# Substitutions in a minibinder against a putative bacterial pterin-4-alpha-carbinolamine dehydratase

The starting design is a 79-residue minibinder that meets its target, a putative bacterial pterin-4-alpha-carbinolamine dehydratase, with a helix and the edge of a β-sheet. The structures and all effects on binding described here are informed guesses from structure prediction, not measurements.

Target sequence: MGTGTHQPLTSQRCEACRRDSPRVTADEVSALKPQIPGWELLERDGVDRLEREYKFRDFASALAFTNRIGELAEGEGHHPRVVTEWGKVGVAWWTHKIRGLHRNDFIMAAKTDEIADQLYP

Starting design: MIKIEVTDDGIKISGRVRKDSPLAKIFFEIHKRYTEIARKIAKFLRENGFEAVLVIELGSTEDYLFNTNIIEFRPKRSR

Backbone model:
């Protein structure tokens, strides 16, 4: 039984990740994914990642969201790919050192959702 | 390294820093300032007869943090 599955992802902090840290297993994904239902797990260039697109009314609101994600990333020491356009923001999380998904990526996806809910409920 | 490139169809503001650089811890603060510059340029273009679209990318590689701000613009349709 995984102890982290009892605790909301948004209450957790990212851990240091080594090149030999294991990627999440299918069982771990099944346990964690329900906390981030709007995120898609997909593969790009052989690397699994989590992606979500958020829609906004204008560029200013899309940018405010982007800046909050940047602050989150600095605070946790884990960094996403964010593409911001007028009316939308695409966010992707994965862990470069392991070329795939770590629990950290699920934590950050959940915190990204939390930022979106705080700014534009 | 910070670069600004201006072409016939766009303005690109980009930068990158190594993750092990002392600058990495302030990179997002630097990015926020560049993004505000790009936003002001896009606003200026819109006030001067252009449609302007700003696309921002934040990202990382194993070794680098980077950002790119691309302002694409064209004249507004006139009557």
């Amino acid at each position: 039984m995984g102890t982290g599955t009892h605790q909301p992802l948004t209450s957790q902090r990212c851990e240091a990740c080594r090149r030999d840290s294991p990627r999440v297993t299918a069982d771990e994904v099944s346990a964690l994914k329900p906390q981030i239902p709007g995120w898609e797990l997909l593969e790009r260039d052989g690397v699994d990642r989590l992606e979500r697109e958020y829609k906004f009314r204008d560029f200013a609101s899309a940018l405010a969201f982007t800046n909050r994600i940047g602050e989150l990333a600095e605070g946790e020491g884990h960094h996403p790919r964010v593409v911001t356009e007028w009316g939308k923001v695409g966010v992707a999380w994965w862990t470069h050192k392991i070329r795939g998904l770590h629990r950290n990526d699920f934590i950050m996806a959940a915190k990204t959702d939390e930022i979106a809910d705080q700014l534009y409920p | 390294m910070i670069k600004i490139e201006v072409t016939d169809d766009g303005i690109k503001i980009s930068g990158r820093v190594r993750k092990d650089s002392p600058l990495a811890k302030i990179f997002f603060e630097i990015h926020k300032r560049y993004t505000e510059i790009a936003r002001k340029i896009a606003k200026f273009l819109r006030e001067n007869g252009f449609e302007a679209v700003l696309v921002i990318e934040l990202g990382s590689t194993e070794d680098y943090l980077f950002n790119t701000n691309i302002i694409e613009f064209r004249p507004k349709r006139s009557r």

The binder's first helix lies against target Leu63, Asn67, Gly70, Glu71 and Glu74. Its third strand pairs with a target strand, through backbone hydrogen bonds from Ile56 to target Thr84 and from Leu58 to target Val82. Binder Leu54 and Ile56 cover target Phe59, while binder Ser60, Glu62 and Leu65 reach target His96, Arg19 and His79, respectively.

Every substitution is in the binder. Each mutant is built on and compared with the reference, the best design up to that point.

## The edge strand, helix and adjoining loop

The first mutant changes lysine 19 to asparagine, leucine 54 to tyrosine, glutamate 57 to glutamine and glycine 59 to phenylalanine. Lys19 has no regular target contact, Leu54 rests on target Phe59, Glu57 touches target Val83 and forms a salt bridge with Arg81, and Gly59 grazes target Pro80 and Arg81. The mutant ranks lower, and the model cannot place it reliably. Two new aromatic rings may crowd the paired strands, but no single substitution can be blamed.

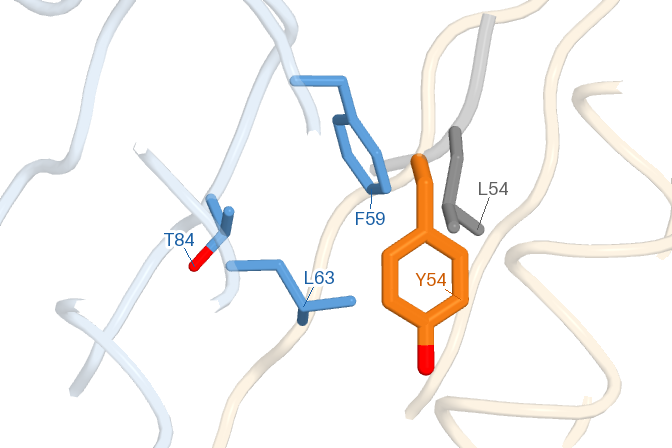
Leucine 54 to tyrosine near target Phe59, Leu63 and Thr84, with the old side chain gray, the new one orange and target residues blue. Dashes in these pictures mark polar contacts in a single prediction; a bond that most other predictions lack is treated as absent in the text.

Lysine 32 to proline replaces a helix residue that lies against target Asn67 and forms a salt bridge with Glu71. The calculation disfavors it and yields no dependable binding geometry. Proline lacks both the charge and a backbone amide hydrogen, so it probably distorts the helix as well as removing the ion pair.

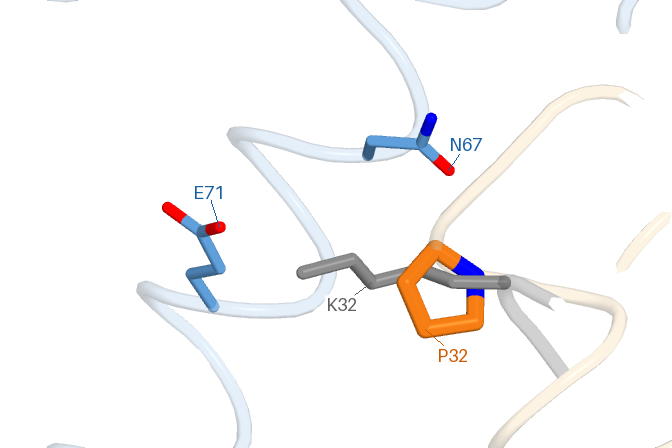
Lysine 32 to proline, with target Asn67 and Glu71.

Threonine 61 to isoleucine alters a loop residue that only brushes target His96. This is expected to hurt, and the complex becomes uncertain. So slight a contact hardly explains the result; the loop may need a small or polar residue to hold its shape.

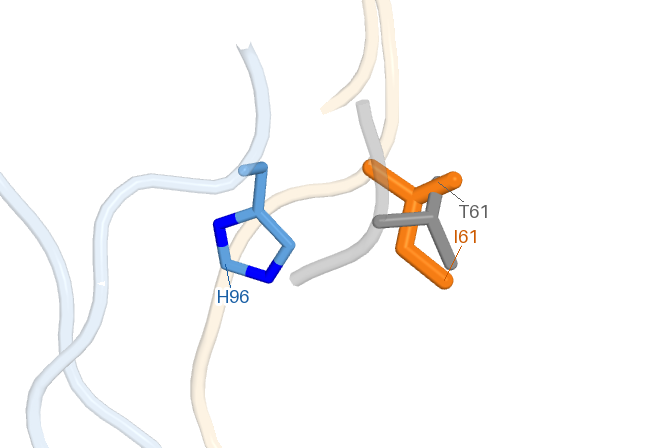
Threonine 61 to isoleucine beside target His96.

Phenylalanine 28 to methionine acts where the helix rests on target Gly70 and Glu74. The mutant ranks higher and becomes the reference. Met28 keeps both partners. Glycine leaves a shallow patch on the target helix, and a flexible side chain may fit it more easily than a rigid ring.

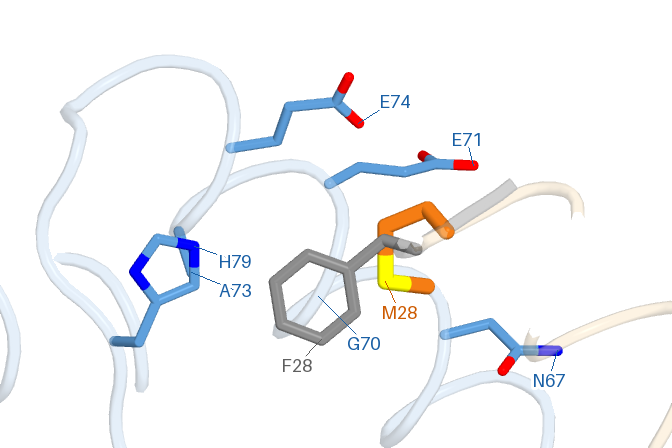
Phenylalanine 28 to methionine among target Asn67, Gly70, Glu71, Ala73, Glu74 and His79.

## The outer sheet and the helical face

Glycine 15 to tyrosine, in the second strand, is paired with lysine 76 to arginine, in a loop. Neither original residue has a persistent target contact. The calculation favors the pair, and both are carried forward. The new residues also stay clear of the target, so contacts offer no explanation. Tyrosine suits a β-strand better than glycine and might steady the fold, although its effect is not isolated.

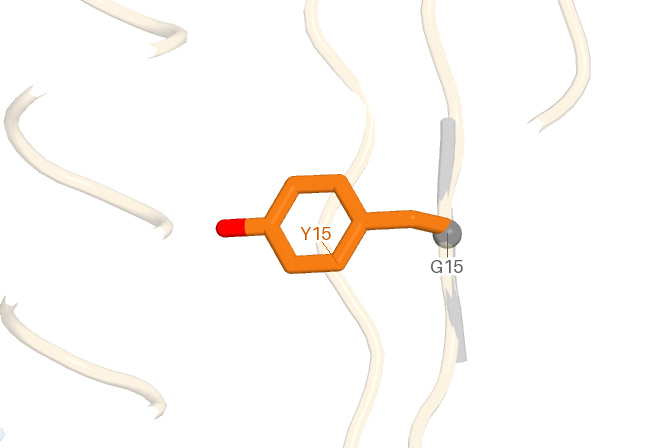
Glycine 15 to tyrosine, with no target residue near enough to draw.

Phenylalanine 27 to leucine comes with leucine 54 to isoleucine. Phe27 skims target Glu74, and Leu54 lies on target Phe59. The mutant ranks far lower, with no trustworthy placement on the target. Branching close to the backbone may fit poorly at position 54, or the binder's helix may need its aromatic ring for support; the two possibilities cannot be separated.

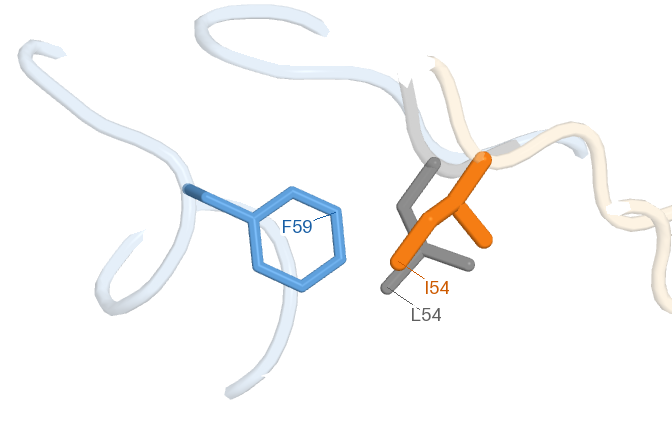
Leucine 54 to isoleucine near target Phe59, with the mutant overlaid on the reference pose.

Lysine 32 to leucine puts a hydrophobic residue at the site touching target Asn67 and Glu71. It is expected to hurt. Leu32 still meets Asn67, but the salt bridge disappears, as do the reference's contacts from Met28 to target Asn67, Leu58 to target Thr66 and Glu62 to target Lys97. Leucine, unlike proline, is comfortable in a helix, which suggests that lysine's charge or reach helps seat the binder.

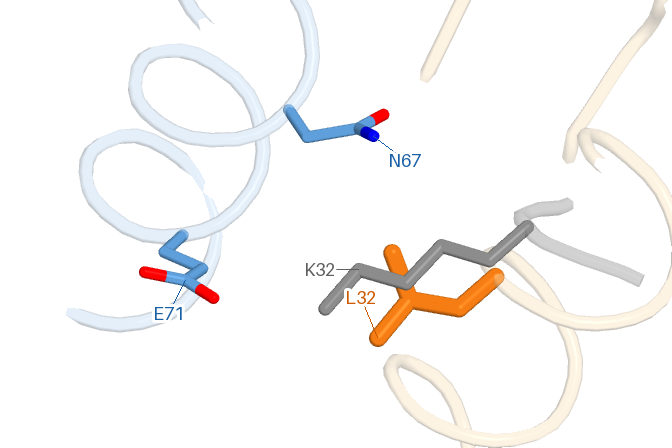
Lysine 32 to leucine, with target Asn67 and Glu71.

Phenylalanine 27 to tyrosine adds a hydroxyl to the ring at the fringe of target Glu74. The ranking is essentially unchanged, and the reference stands. Tyr27 makes the same marginal contact, so the hydroxyl apparently finds no useful partner.

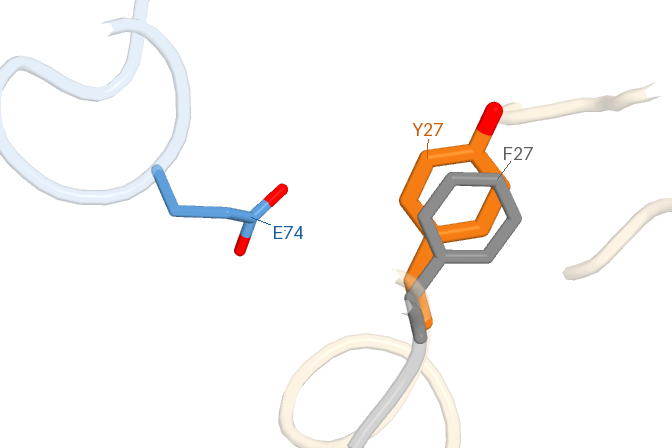
Phenylalanine 27 to tyrosine beside target Glu74.

## The paired strands

Glutamate 57 to valine removes the carboxylate that forms a salt bridge with target Arg81. This substitution is favored by the calculation and enters the reference. Val57 sits against target Val83. Valine is a good strand former and a nonpolar match for that neighbor, which plausibly outweighs an ion pair that must compete with water.

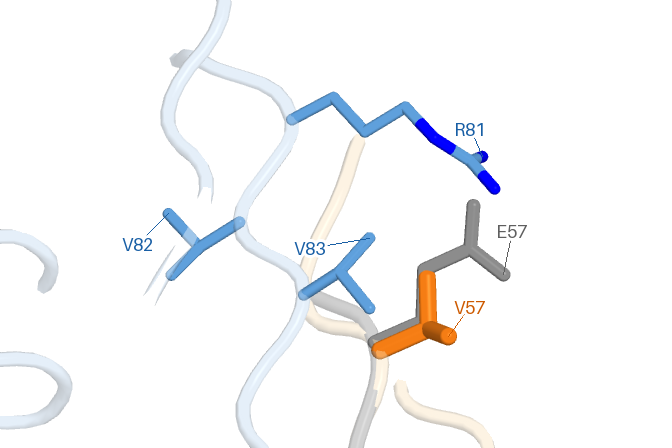
Glutamate 57 to valine opposite target Arg81, Val82 and Val83.

Valine 55 to tryptophan is combined with phenylalanine 66 to valine. Val55 rests against target Glu85, while Phe66 has only a glancing contact with target Arg81. The mutant ranks about level with the reference and is not retained. Trp55 spans target Val83 and Glu85, and Val66 no longer reaches the target consistently. A gain may offset a loss, or neither change may matter much.

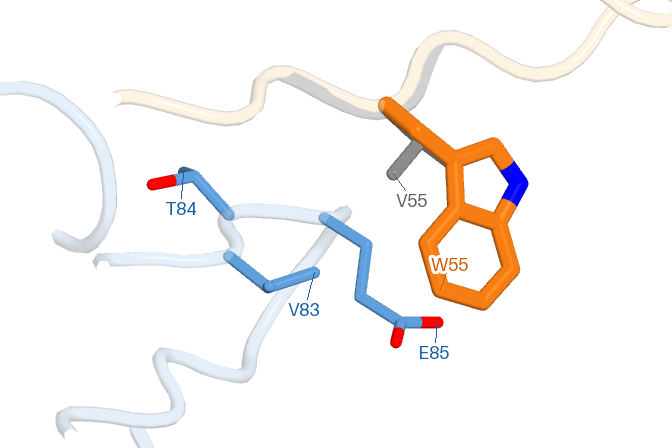
Valine 55 to tryptophan over target Val83, Thr84 and Glu85.

Leucine 58 to alanine shortens a residue whose side chain meets target Thr66 and whose backbone bonds to target Val82. The calculation strongly disfavors it. The binder adopts a different pose, in which Ala58 has no lasting target contact. Although alanine has the same backbone groups, the strand pairing seems to need a larger nonpolar side chain to hold it in place.

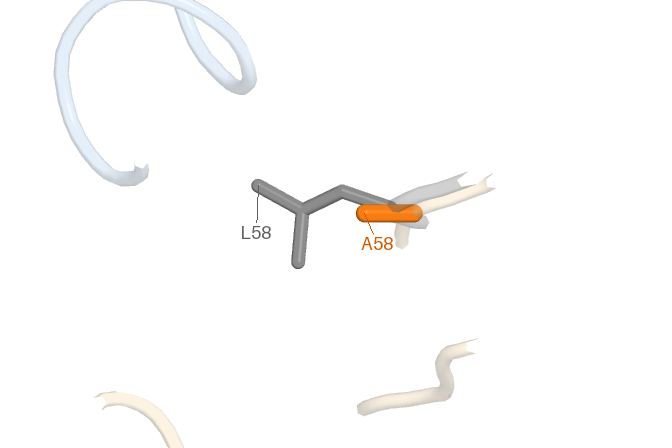
Leucine 58 to alanine, with the earlier binder overlaid on the new pose and no target residue near enough to draw.

Another mutant combines lysine 12 to arginine, methionine 28 to threonine, valine 57 to glutamate and leucine 58 to isoleucine. Lys12 lies away from the interface. Met28 touches target Asn67, Gly70 and Glu74, with a hydrogen bond involving the backbone to the last of these; Val57 meets target Val83, and Leu58 meets target Thr66 and Val82. The combination is expected to hurt considerably.

Arg12 remains out of contact, and Thr28 has only a hydrogen bond to target Glu74. Glu57 regains the salt bridge to target Arg81 while touching Val83. Ile58 bonds to and leans on target Val82 but leaves Thr66, and Glu62 loses target Lys97. Reduced packing at position 28 and the reversal of the favored valine are plausible causes, though neither is isolated here.

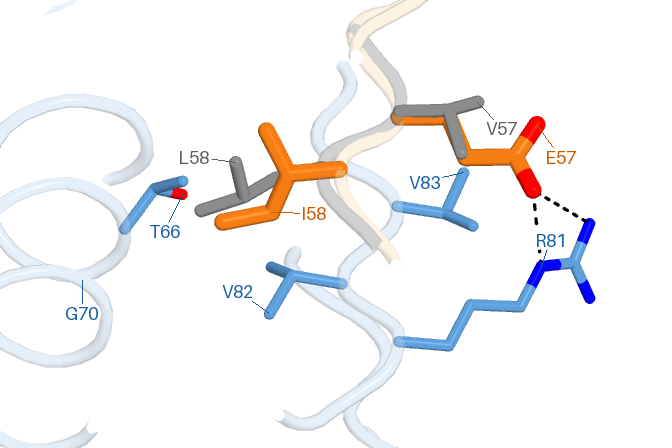
Leucine 58 to isoleucine and valine 57 to glutamate, with target Thr66, Gly70, Arg81, Val82 and Val83.

## The supporting sheet and the strand–helix contacts

Glycine 10 to threonine accompanies lysine 12 to arginine, both at second-strand positions with no sustained target contact. The pair is expected to help and is carried forward. Neither new side chain engages the target. Threonine's preference for strands could stiffen the sheet, but the credit belongs to the pair.

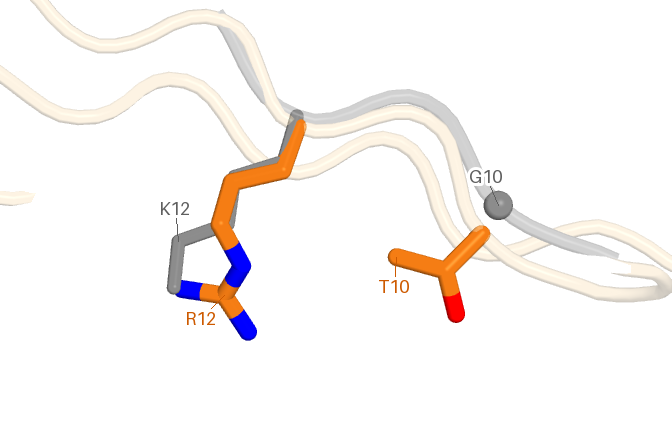
Glycine 10 to threonine and lysine 12 to arginine, with no target residue close enough to show.

The next mutant changes aspartate 8 to glutamate, arginine 39 to glutamine, leucine 58 to isoleucine and asparagine 69 to leucine. Asp8 and Asn69 lie outside the interface, Arg39 now rests on target Phe59, and Leu58 touches target Thr66 and bonds to Val82. It ranks higher, and all four substitutions join the reference.

Gln39 keeps target Phe59, Ile58 keeps the backbone bond without the Thr66 contact, and Glu8 and Leu69 stay off the target. These contacts do not account for the gain. Isoleucine is evidently acceptable at position 58 in this setting, which points further toward Thr28 or Glu57 as the trouble in the earlier Ile58 mutant.

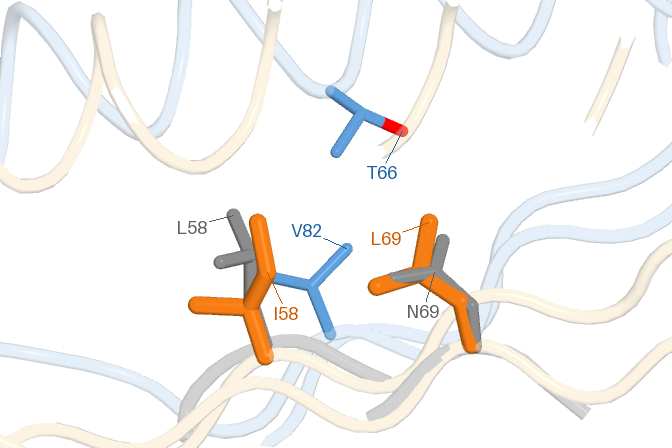
Leucine 58 to isoleucine and asparagine 69 to leucine, with target Thr66 and Val82.

Isoleucine 58 to glutamate introduces a charge at the residue whose backbone bonds to target Val82. The mutant is heavily disfavored, and no convincing complex emerges. A carboxylate is probably costly to bury here. Together with the alanine result, this suggests that the position needs both bulk and nonpolar character.

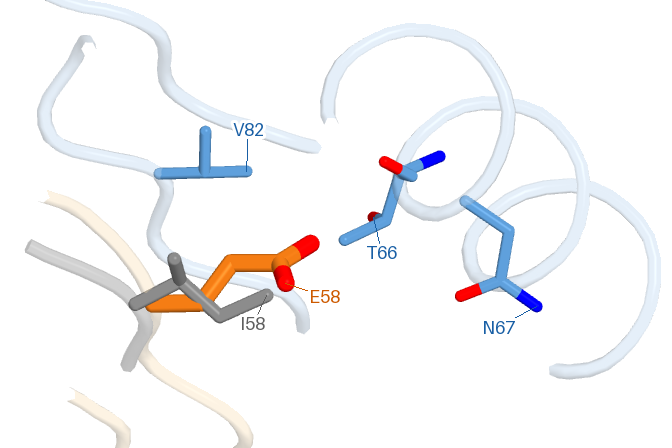
Isoleucine 58 to glutamate near target Thr66, Asn67 and Val82, with the mutant overlaid on the reference pose.

Methionine 28 to isoleucine shortens and branches the side chain lying across target Asn67, Gly70 and Glu74. The calculation finds little difference, and methionine stays. Ile28 retains only Gly70, suggesting that aliphatic cover of this patch matters more than reaching its polar neighbors.

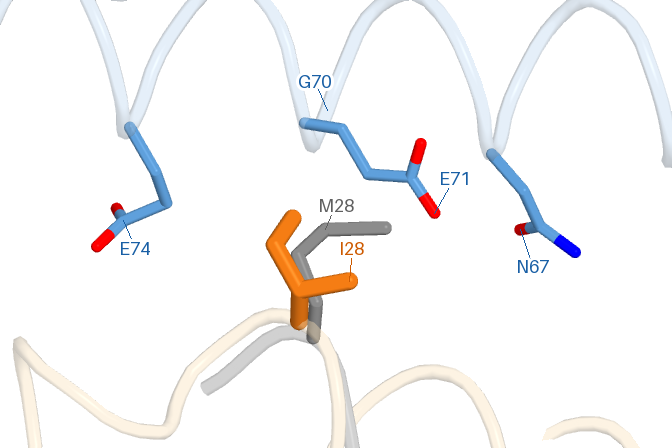
Methionine 28 to isoleucine, with target Asn67, Gly70, Glu71 and Glu74.

## The resulting interface

The best design is the reference established by the mutant that introduced Glu8, Gln39, Ile58 and Leu69. It also carries Thr10, Arg12, Tyr15, Met28, Val57 and Arg76. It ranks far higher than the start, and its interface is predicted with confidence.

Final design: MIKIEVTEDTIRISYRVRKDSPLAKIFMEIHKRYTEIAQKIAKFLRENGFEAVLVIVIGSTEDYLFNTLIIEFRPRRSR

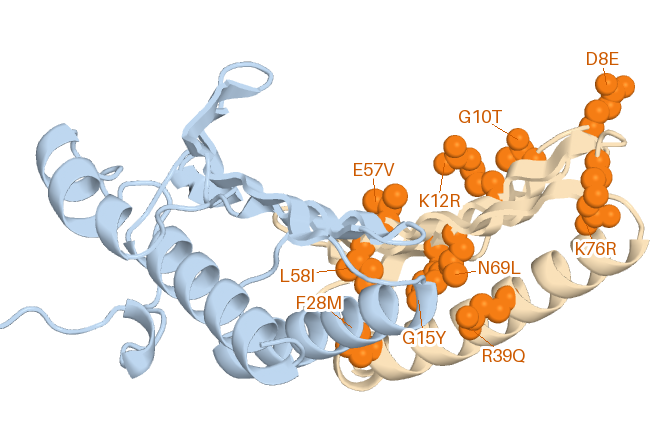
The whole final complex, with the target pale blue, the binder pale orange and side chains that differ from the start as orange spheres.

The predictions favor a binder that pairs with target Val82 and Thr84 through the backbone of positions 58 and 56. Position 58 suits leucine or isoleucine, and valine is preferred to glutamate at position 57, opposite target Val83. Leu54, Ile56 and Gln39 cover target Phe59; Leu54 is the cautious choice, since both replacements occur only in disfavored combinations.

On the helix, the calculation favors methionine or isoleucine at position 28, over target Gly70, and lysine at position 32, although the final model shows that lysine against target Asn67 without the Glu71 salt bridge. Binder His31 hydrogen-bonds to target Asn67, and Thr35 covers target Leu63. Binder Ser60, Glu62 and Leu65 complete the interface at target His96, Arg19, Lys97 and His79, but are untested by substitution. Strand-forming residues in place of glycines away from the target may also help. The predictions argue against a tiny or acidic side chain at position 58, proline or leucine at position 32, and isoleucine at position 61.